The starting design was a 70-residue minibinder directed against the N-terminal region of a MaoC-like dehydratase domain-containing protein from Mycobacteriales. All structures and binding outcomes described here were computed, and none was measured in an experiment.

Target sequence: MTTAVKELDPGLIGRQLPGDTTTISRHQSAITDHALHAAADRDSGESAHSIWFLVIALRGMGISVDELCALADKRDTDTLLFGTCGIDQIQPLAVGHTYRTTASIDSIDRRTTRDGSILDSLTVTVTLFDTAAPTDPVGAVTSVYLFKRGQN

Starting binder sequence: MSEDRRSIRLEPEDGASIDSLIRRALLVERTEDEVRRSPAPLLIRKLARGELDDEEAFARYERERVERLR

The predicted pose of the binder on its target:
């Protein structure tokens, strides 16, 4: 007999997560550019590399990965996977600036794969705001977190 | 002025971990060999995890980085 796997809480849909604040320090930006071999090739010394959208978004929920897993009722037999990640830059990020993030769980879904496994997903959007101009977002990152439910 | 808006879609690979996500993001502008040889994937993971927020941790990372460049 298969054990029933608890469905995701519908109350997660639209759930606002705490968000966070991240500063792109000049020193961290410089070592990032060096690691990416980007510093000599960029025309603007004041724009941060777009990879910072991903860095900030991964931190920007304001909860840990373990806390996200708890919201998804992840068991030890389940596997967390990263699905599609979309990065939408509206404006470039600026070196030395501080970004506030808002985050929400936009949707949840459950699928049964062809092999009979249950795959649950949470779609999270992190939206970035420059604290120097906080009314207009500078971009958003939408990530799909997948929970492959284990069989007992 | 350059067009500021852009969108990037990162598709999962088999075994879709956070490390594979970071690697896929770097491959948008780089070759496989460049990413494999680069310190960037480790740096990006540390920044994303907040591991470099602490001044001593950052200084240790920076010291190790300088030594690798020698």
């Amino acid at each position: 007999m298969t054990t029933a796997v608890k469905e995701l809480d519908p109350g997660l849909i639209g759930r606002q997560l705490p968000g966070d604040t991240t500063t792109i320090s000049r020193h961290q930006s410089a070592i990032t550019d060096h690691a990416l071999h980007a510093a000599a090739d960029r025309d603007s010394g004041e724009s941060a590399h777009s990879i910072w959208f991903l860095v900030i978004a991964l931190r920007g929920m304001g909860i840990s990965v373990d806390e996200l897993c708890a919201l998804a009722d992840k068991r030890d037999t389940d596997t967390l996977l990263f699905g599609t990640c979309g990065i939408d830059q509206i404006q470039p990020l600026a070196v030395g600036h501080t970004y506030r993030t808002t985050a929400s769980i936009d949707s949840i879904d459950r699928r049964t794969t062809r092999d009979g496994s249950i795959l649950d997903s949470l779609t999270v959007t992190v939206t970035l705001f420059d604290t120097a101009a906080p009314t207009d977002p500078v971009g958003a990152v939408t990530s799909v977190y997948l929970f492959k439910r284990g069989q007992n | 002025m350059s067009e500021d808006r852009r969108s990037i879609r990162l598709e999962p690979e088999d075994g879709a971990s956070i490390d594979s996500l970071i690697r896929r993001a770097l491959l948008v502008e780089r070759t496989e060999d460049e990413v494999r040889r680069s310190p960037a994937p480790l740096l990006i993971r540390k920044l994303a995890r907040g591991e470099l927020d602490d001044e001593e941790a950052f200084a240790r990372y920076e010291r190790e980085r300088v030594e690798r460049l020698r």

The binder laid its strand alongside a target strand, with binder R6, I8 and L10 forming backbone hydrogen bonds to target Q89, I87 and C85, and binder A16 doing the same with target F82. Binder I18 and L21, in the first helix, rested against target L58, F82 and C85. The third helix presented P39, A40, L43, I44, L47 and A48 to a largely nonpolar helical surface that included target I31, A35, L36, I51, W52, V55 and L58. Binder D53 formed a salt bridge with target R59, and the fourth helix lay over target H27, Q28 and I31.

Each mutant was made from, and compared with, the best design so far, called the incumbent.

## Mutant 1

Changing E to N at position 11 and L to M at position 26 lowered predicted affinity. Binder E11, in the strand, had only grazed target T84, and L26, in the first helix, had lain at the edge of target L36 and I51. The mutant could not be placed reliably on the target, so its contacts offered no explanation, and neither edit could be singled out. The starting design remained the incumbent.

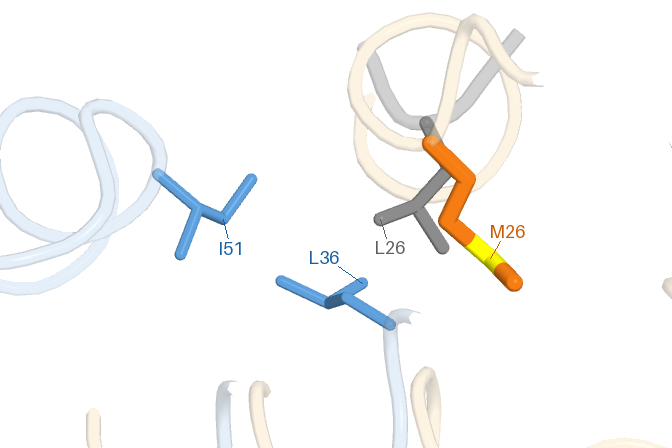
The L to M edit at position 26, with the old side chain in gray, the new one in orange and target L36 and I51 in blue. Only one of the repeated predictions is pictured each time, with dashes for its possible hydrogen bonds; the text goes by what most predictions agree on, which may be fewer bonds.

## Mutant 2

With A to H at position 16, predicted affinity was essentially unchanged. This loop residue kept its backbone hydrogen bond and contact with target F82, and the larger histidine also reached target L81. The position probably contributed mainly through its backbone, which either residue could supply. The edit was not kept.

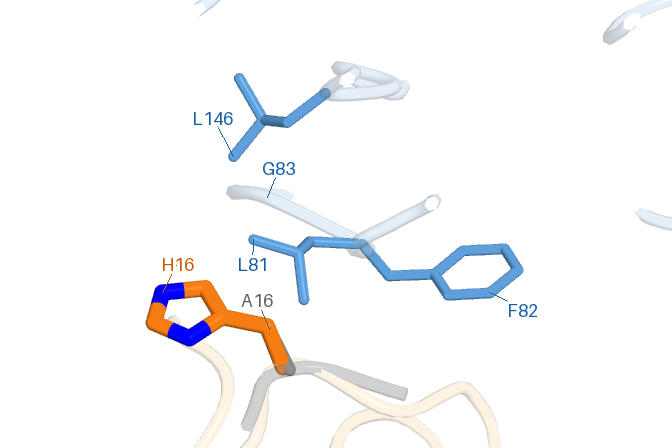
The A to H edit at position 16, with target L81, F82, G83 and L146.

## Mutant 3

Predicted affinity was lower after D to K at position 53. The aspartate, in a binder loop, had formed a salt bridge with target R59, and the mutant had no dependable bound structure. Replacing an acid with a base plausibly turned attraction to that arginine into repulsion. D53 was retained.

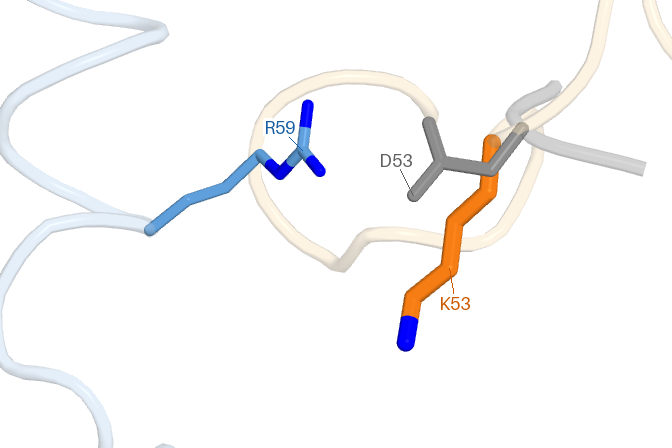
The D to K edit at position 53, with target R59.

## Mutant 4

The edit R to E at position 30 gave higher predicted affinity. The arginine, in the loop after the first helix, had touched target L36 and hydrogen-bonded to its backbone. Glutamate still touched L36 but bonded to target H49 instead. Nearby, binder L26 settled against L36 and binder E29 gained a hydrogen bond to target S50, while binder S7 lost its bond to target D88. A carboxylate is a good partner for histidine and may have helped seat this whole segment. The mutant became the incumbent.

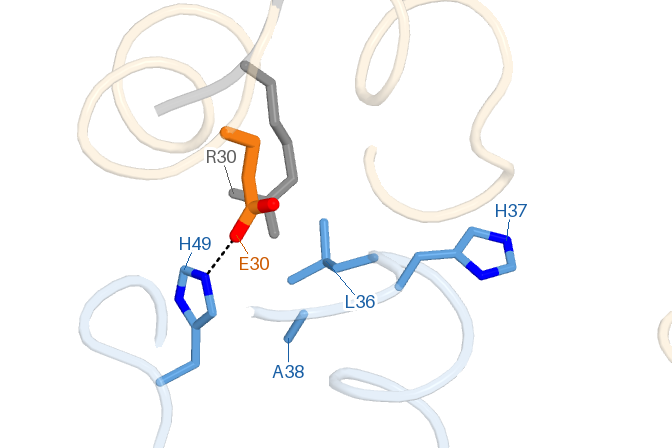
The R to E edit at position 30, with target L36, H37, A38 and H49.

## Mutant 5

Substituting A to Y at position 25 resulted in lower predicted affinity. The alanine, in the first helix, had only brushed target I51 and L54. Tyrosine contacted target H49, S50 and I51, hydrogen-bonding to S50 and to the I51 backbone. However, binder L26 lost contact with I51, E29 lost its bond to S50, and E30 left target L36. The bulky ring appeared to make its contacts at its neighbors' expense, and the edit was discarded.

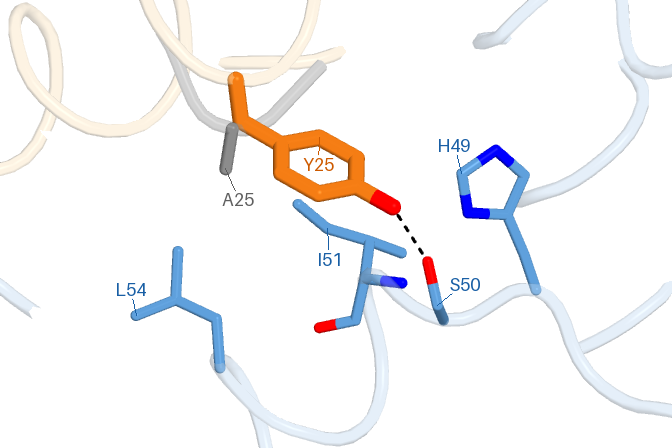
The A to Y edit at position 25, with target H49, S50, I51 and L54.

## Mutant 6

Together, E to Q at position 11 and A to K at position 25 made predicted affinity much lower. In the incumbent, binder E11 hydrogen-bonded to target T84, and A25 sat just within reach of target I51 and L54. No trustworthy placement emerged for the mutant. Crowding at position 25 would fit the tyrosine result, but the loss of charge at position 11 could also have mattered. Neither edit was kept.

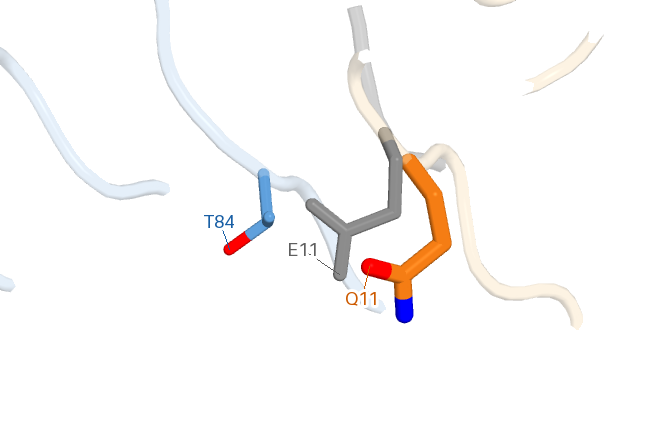
The E to Q edit at position 11, with target T84.

## Mutant 7

Predicted affinity fell sharply with I to V at position 22. This first-helix isoleucine had made only marginal contact with target I51 and L54, and valine kept only the marginal contact with L54. So small a difference did not explain the size of the drop, although the missing carbon may have supported the binder's own fold. I22 was retained.

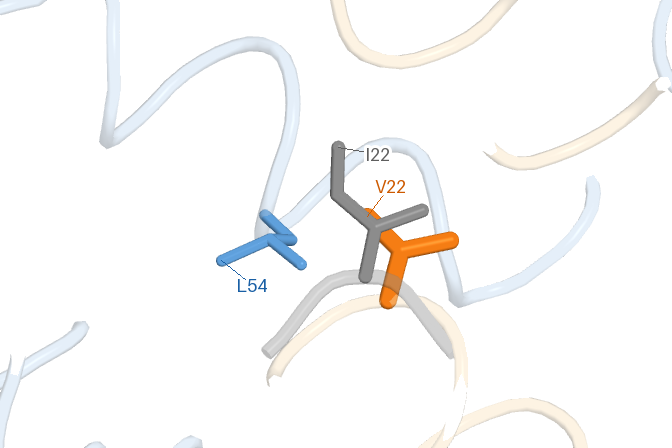
The I to V edit at position 22, with target L54.

## Mutant 8

For F to I at position 58, predicted affinity was much higher. The phenylalanine, in the fourth helix, had lain against target H27, Q28 and I31, whereas isoleucine touched only H27. The residue's own contacts therefore did not account for the gain. One possibility is that removing the ring let this helix settle more comfortably against the target. The mutant became the incumbent, carrying E30 and I58.

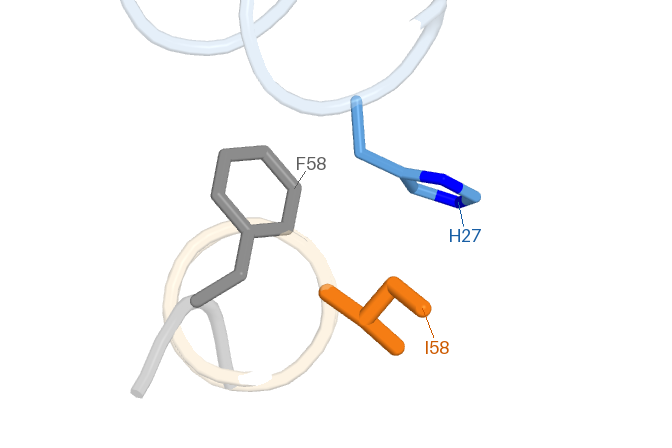
The F to I edit at position 58, with target H27 and the old binder laid onto the new pose.

## Mutant 9

The edit R to K at position 9 left predicted affinity about where it was. The arginine, in the strand, had leaned on target T84, while lysine only skimmed target C85 and G86. Both residues are long and positively charged, and this particular contact with T84 seemed dispensable. The incumbent stood.

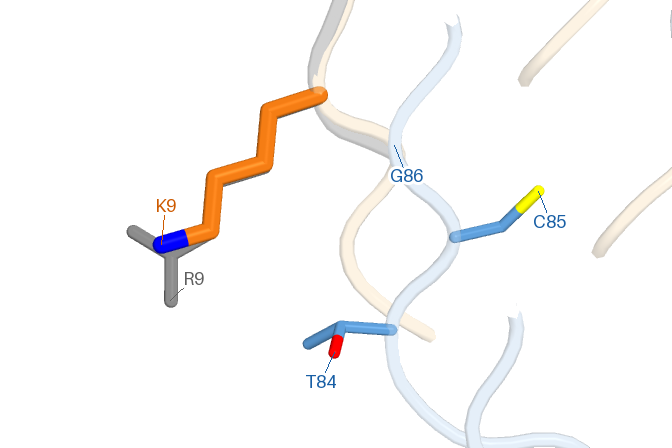
The R to K edit at position 9, with target T84, C85 and G86.

## Mutant 10

Combining E to H at position 29 with D to A at position 54 gave far lower predicted affinity. In the first helix, histidine preserved the glutamate's contact with target H49 and hydrogen bond to target S50. In the fourth helix, alanine could not replace the aspartate's hydrogen bond to target S25 and barely reached S25 and Q28. Binder S7 regained its bond to target D88. The lost S25 bond was the most visible cost, but both edits removed a negative charge and their effects were not separated. Both were dropped.

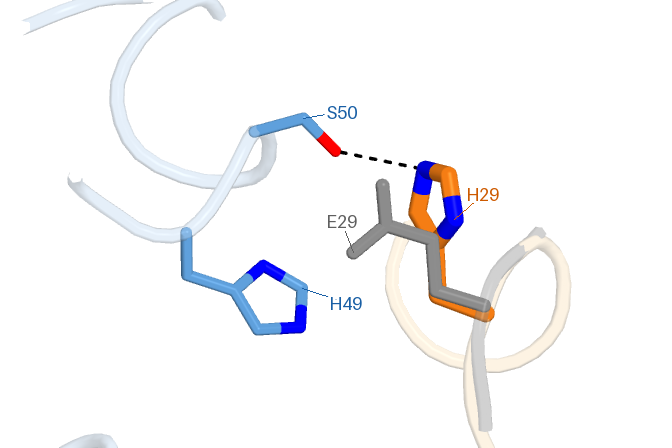
The E to H edit at position 29, with target H49 and S50.

## Mutant 11

A large decrease in predicted affinity followed L to W at position 26 and L to Y at position 43. Tryptophan touched target L36 and I51, as the leucine had, while tyrosine shifted the third-helix contact from target T32 to I31. Binder E30 lost both its contact with L36 and its bond to target H49, and binder E11 lost its bond to target T84. One or both aromatic rings may have been too large to let the surrounding residues stay in place. The leucines were retained.

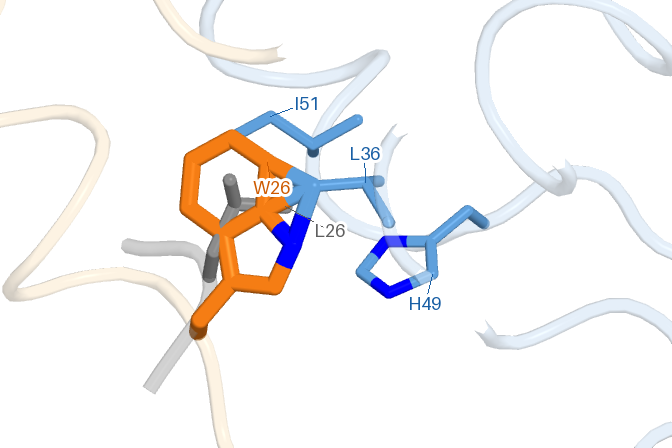
The L to W edit at position 26, with target L36, H49 and I51.

## Mutant 12

With I to E at position 18 and S to T at position 38, predicted affinity was lower. Binder I18 had bridged target L58 and F82, whereas glutamate touched only F82 and brought a charge to a nonpolar patch. Binder S38, just before the third helix, had hydrogen-bonded to the backbone of target A35; threonine merely approached target A35 and H37. Either loss could have been responsible, and a new salt bridge from binder E30 to target R42 did not compensate. The incumbent was unchanged.

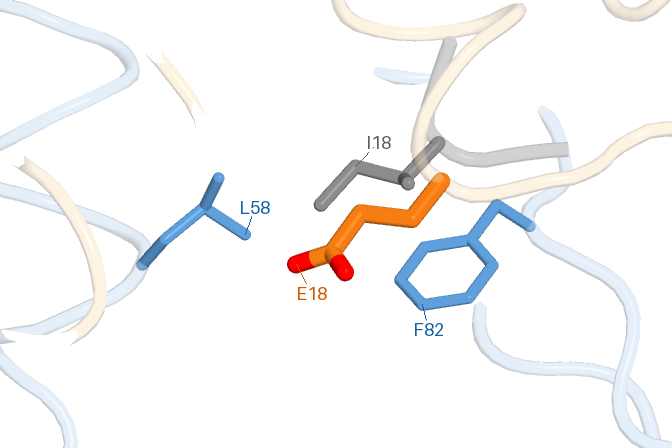
The I to E edit at position 18, with target L58 and F82.

## Mutant 13

The pair D to T at position 4 and A to I at position 57 lowered predicted affinity substantially. Binder D4, ahead of the strand, had made a backbone hydrogen bond to target Q89 and touched P92. Binder A57, in the fourth helix, had nestled against target H27 and Q28. Neither replacement held a consistent contact, and binder E29, E30 and L47 lost contact with target H49, L36 and V55, respectively. Both new residues branch close to the backbone and may have fitted poorly, though their shares were unknown. Neither was kept.

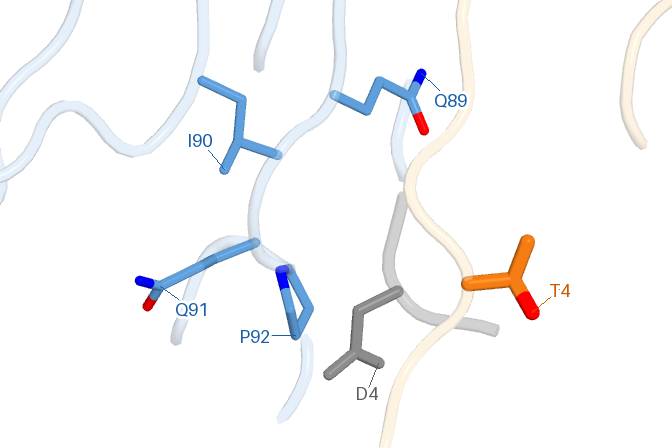
The D to T edit at position 4, with target Q89, I90, Q91 and P92.

## Mutant 14

Predicted affinity was far lower for L to Q at position 10. The leucine, within the paired strand, had both bonded to the backbone of target C85 and rested against that residue. The mutant's binding mode was uncertain. Since glutamine can make the same backbone bond, the result suggested that a nonpolar side chain was needed here, for the interface or for the binder's fold. L10 was retained.

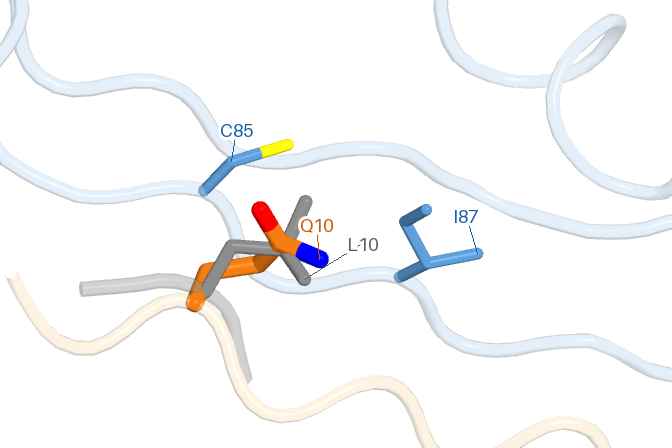
The L to Q edit at position 10, with target C85 and I87.

## Mutant 15

Making I to V at position 8 and L to V at position 52 had no clear effect on predicted affinity. Binder V8 preserved the backbone pairing with target I87 and also made close contact with it. In the loop, V52 kept the backbone bond to target Q28 but no longer reached I31. Binder S7 regained its bond to target D88, and L47 left target V55. The preserved backbone bonds may explain the tolerance, or small gains and losses may have cancelled. The edits were not carried forward.

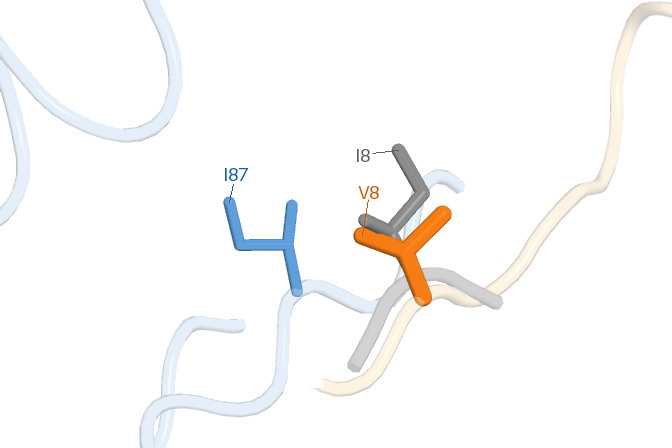
The I to V edit at position 8, with target I87.

## Mutant 16

Introducing P to F at position 12 and E to D at position 29 produced higher predicted affinity. Binder P12 had simply rested against target G83, whereas F12 formed a backbone hydrogen bond with it. Proline lacks a backbone NH, so its replacement plausibly let the strand pairing extend. The shorter D29 kept the bond to target S50 but gave up contact with H49. Binder R9 lost contact with target T84, E11 lost its bond to T84, and L10 no longer pressed against C85. Neither edit was tested alone, so the gain belonged to the pair, which entered the new incumbent.

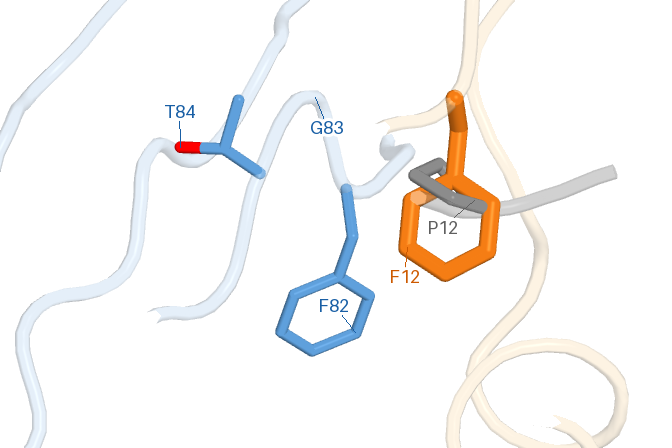
The P to F edit at position 12, with target F82, G83 and T84.

## Mutant 17

After R to M at position 5, predicted affinity was much the same. Both side chains, in the loop ahead of the strand, lay against target I90, suggesting that this contact needed no charge. Binder R6 and S7 gained bonds to target Q89 and D88, while D4 lost its backbone bond to Q89, and contact with target T32 passed from binder L43 to I44. The incumbent stood.

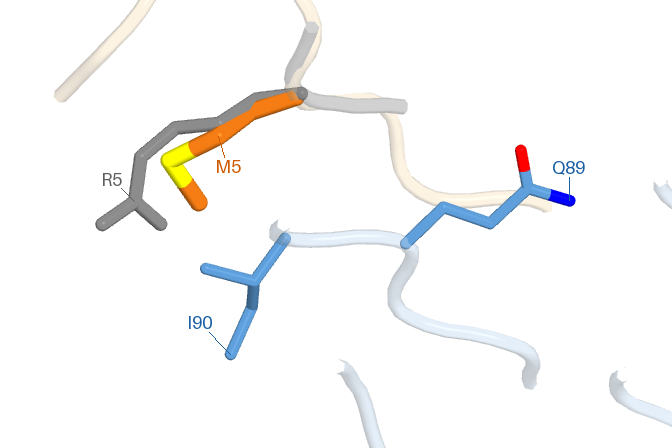
The R to M edit at position 5, with target Q89 and I90.

## Mutant 18

The edits L to T at position 26 and A to R at position 48 led to much lower predicted affinity. Binder L26 had covered target L36 and I51, and A48, in the third helix, had sat against target L58. The mutant's position on the target could not be established. Both edits put polar groups against nonpolar surface, and arginine also added bulk, so either could have been at fault. Both were discarded.

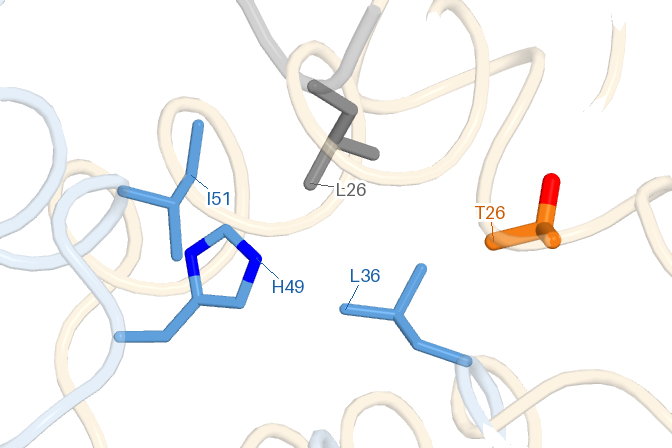
The L to T edit at position 26, with target L36, H49 and I51 and the mutant laid onto the earlier design's pose.

## Final design

The best design was mutant 16, which carried P to F at position 12, E to D at position 29, R to E at position 30 and F to I at position 58. Its predicted affinity was much higher than that of the starting design, and its interface was modelled with confidence.

Final binder sequence: MSEDRRSIRLEFEDGASIDSLIRRALLVDETEDEVRRSPAPLLIRKLARGELDDEEAIARYERERVERLR

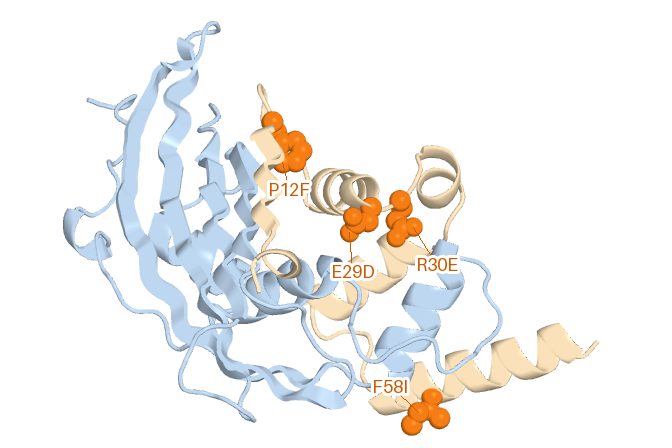
The final complex, with the target in pale blue, the binder in pale orange and the side chains that differ from the start as orange spheres.

## What the predictions favored

The predictions favored a binder strand paired with the target from Q89 to G83, through binder positions 6, 8, 10 and 12, with position 16 continuing to target F82. Leucine was preferred to glutamine at position 10, and the best design had no proline at position 12. Positions 5, 9 and 16 tolerated the substitutions tried.

Against target L36, I51, W52, L54, L58 and F82, the best design used aliphatic residues at binder positions 18, 21, 26, 44 and 47, with alanine at 40 and 48. Isoleucine was strongly preferred to valine at position 22. Every mutant that altered L26 had lower predicted affinity, although each carried a second edit.

At the polar margins, the favored arrangement was acidic: binder E30 toward target H49, D29 toward S50 and D54 toward S25. Aspartate was also preferred to lysine at position 53, which had initially paired with target R59. Beside target H27, isoleucine was strongly favored over phenylalanine at binder position 58, with A57 and Y61 completing that contact.

The changes to avoid, on these predictions, were large side chains in place of the alanines at positions 25, 48 and 57, aromatic rings at 26 and 43, and polar groups against the nonpolar patches, though much of this evidence came from paired edits. Additional contacts at one residue were not favored when its neighbors lost theirs.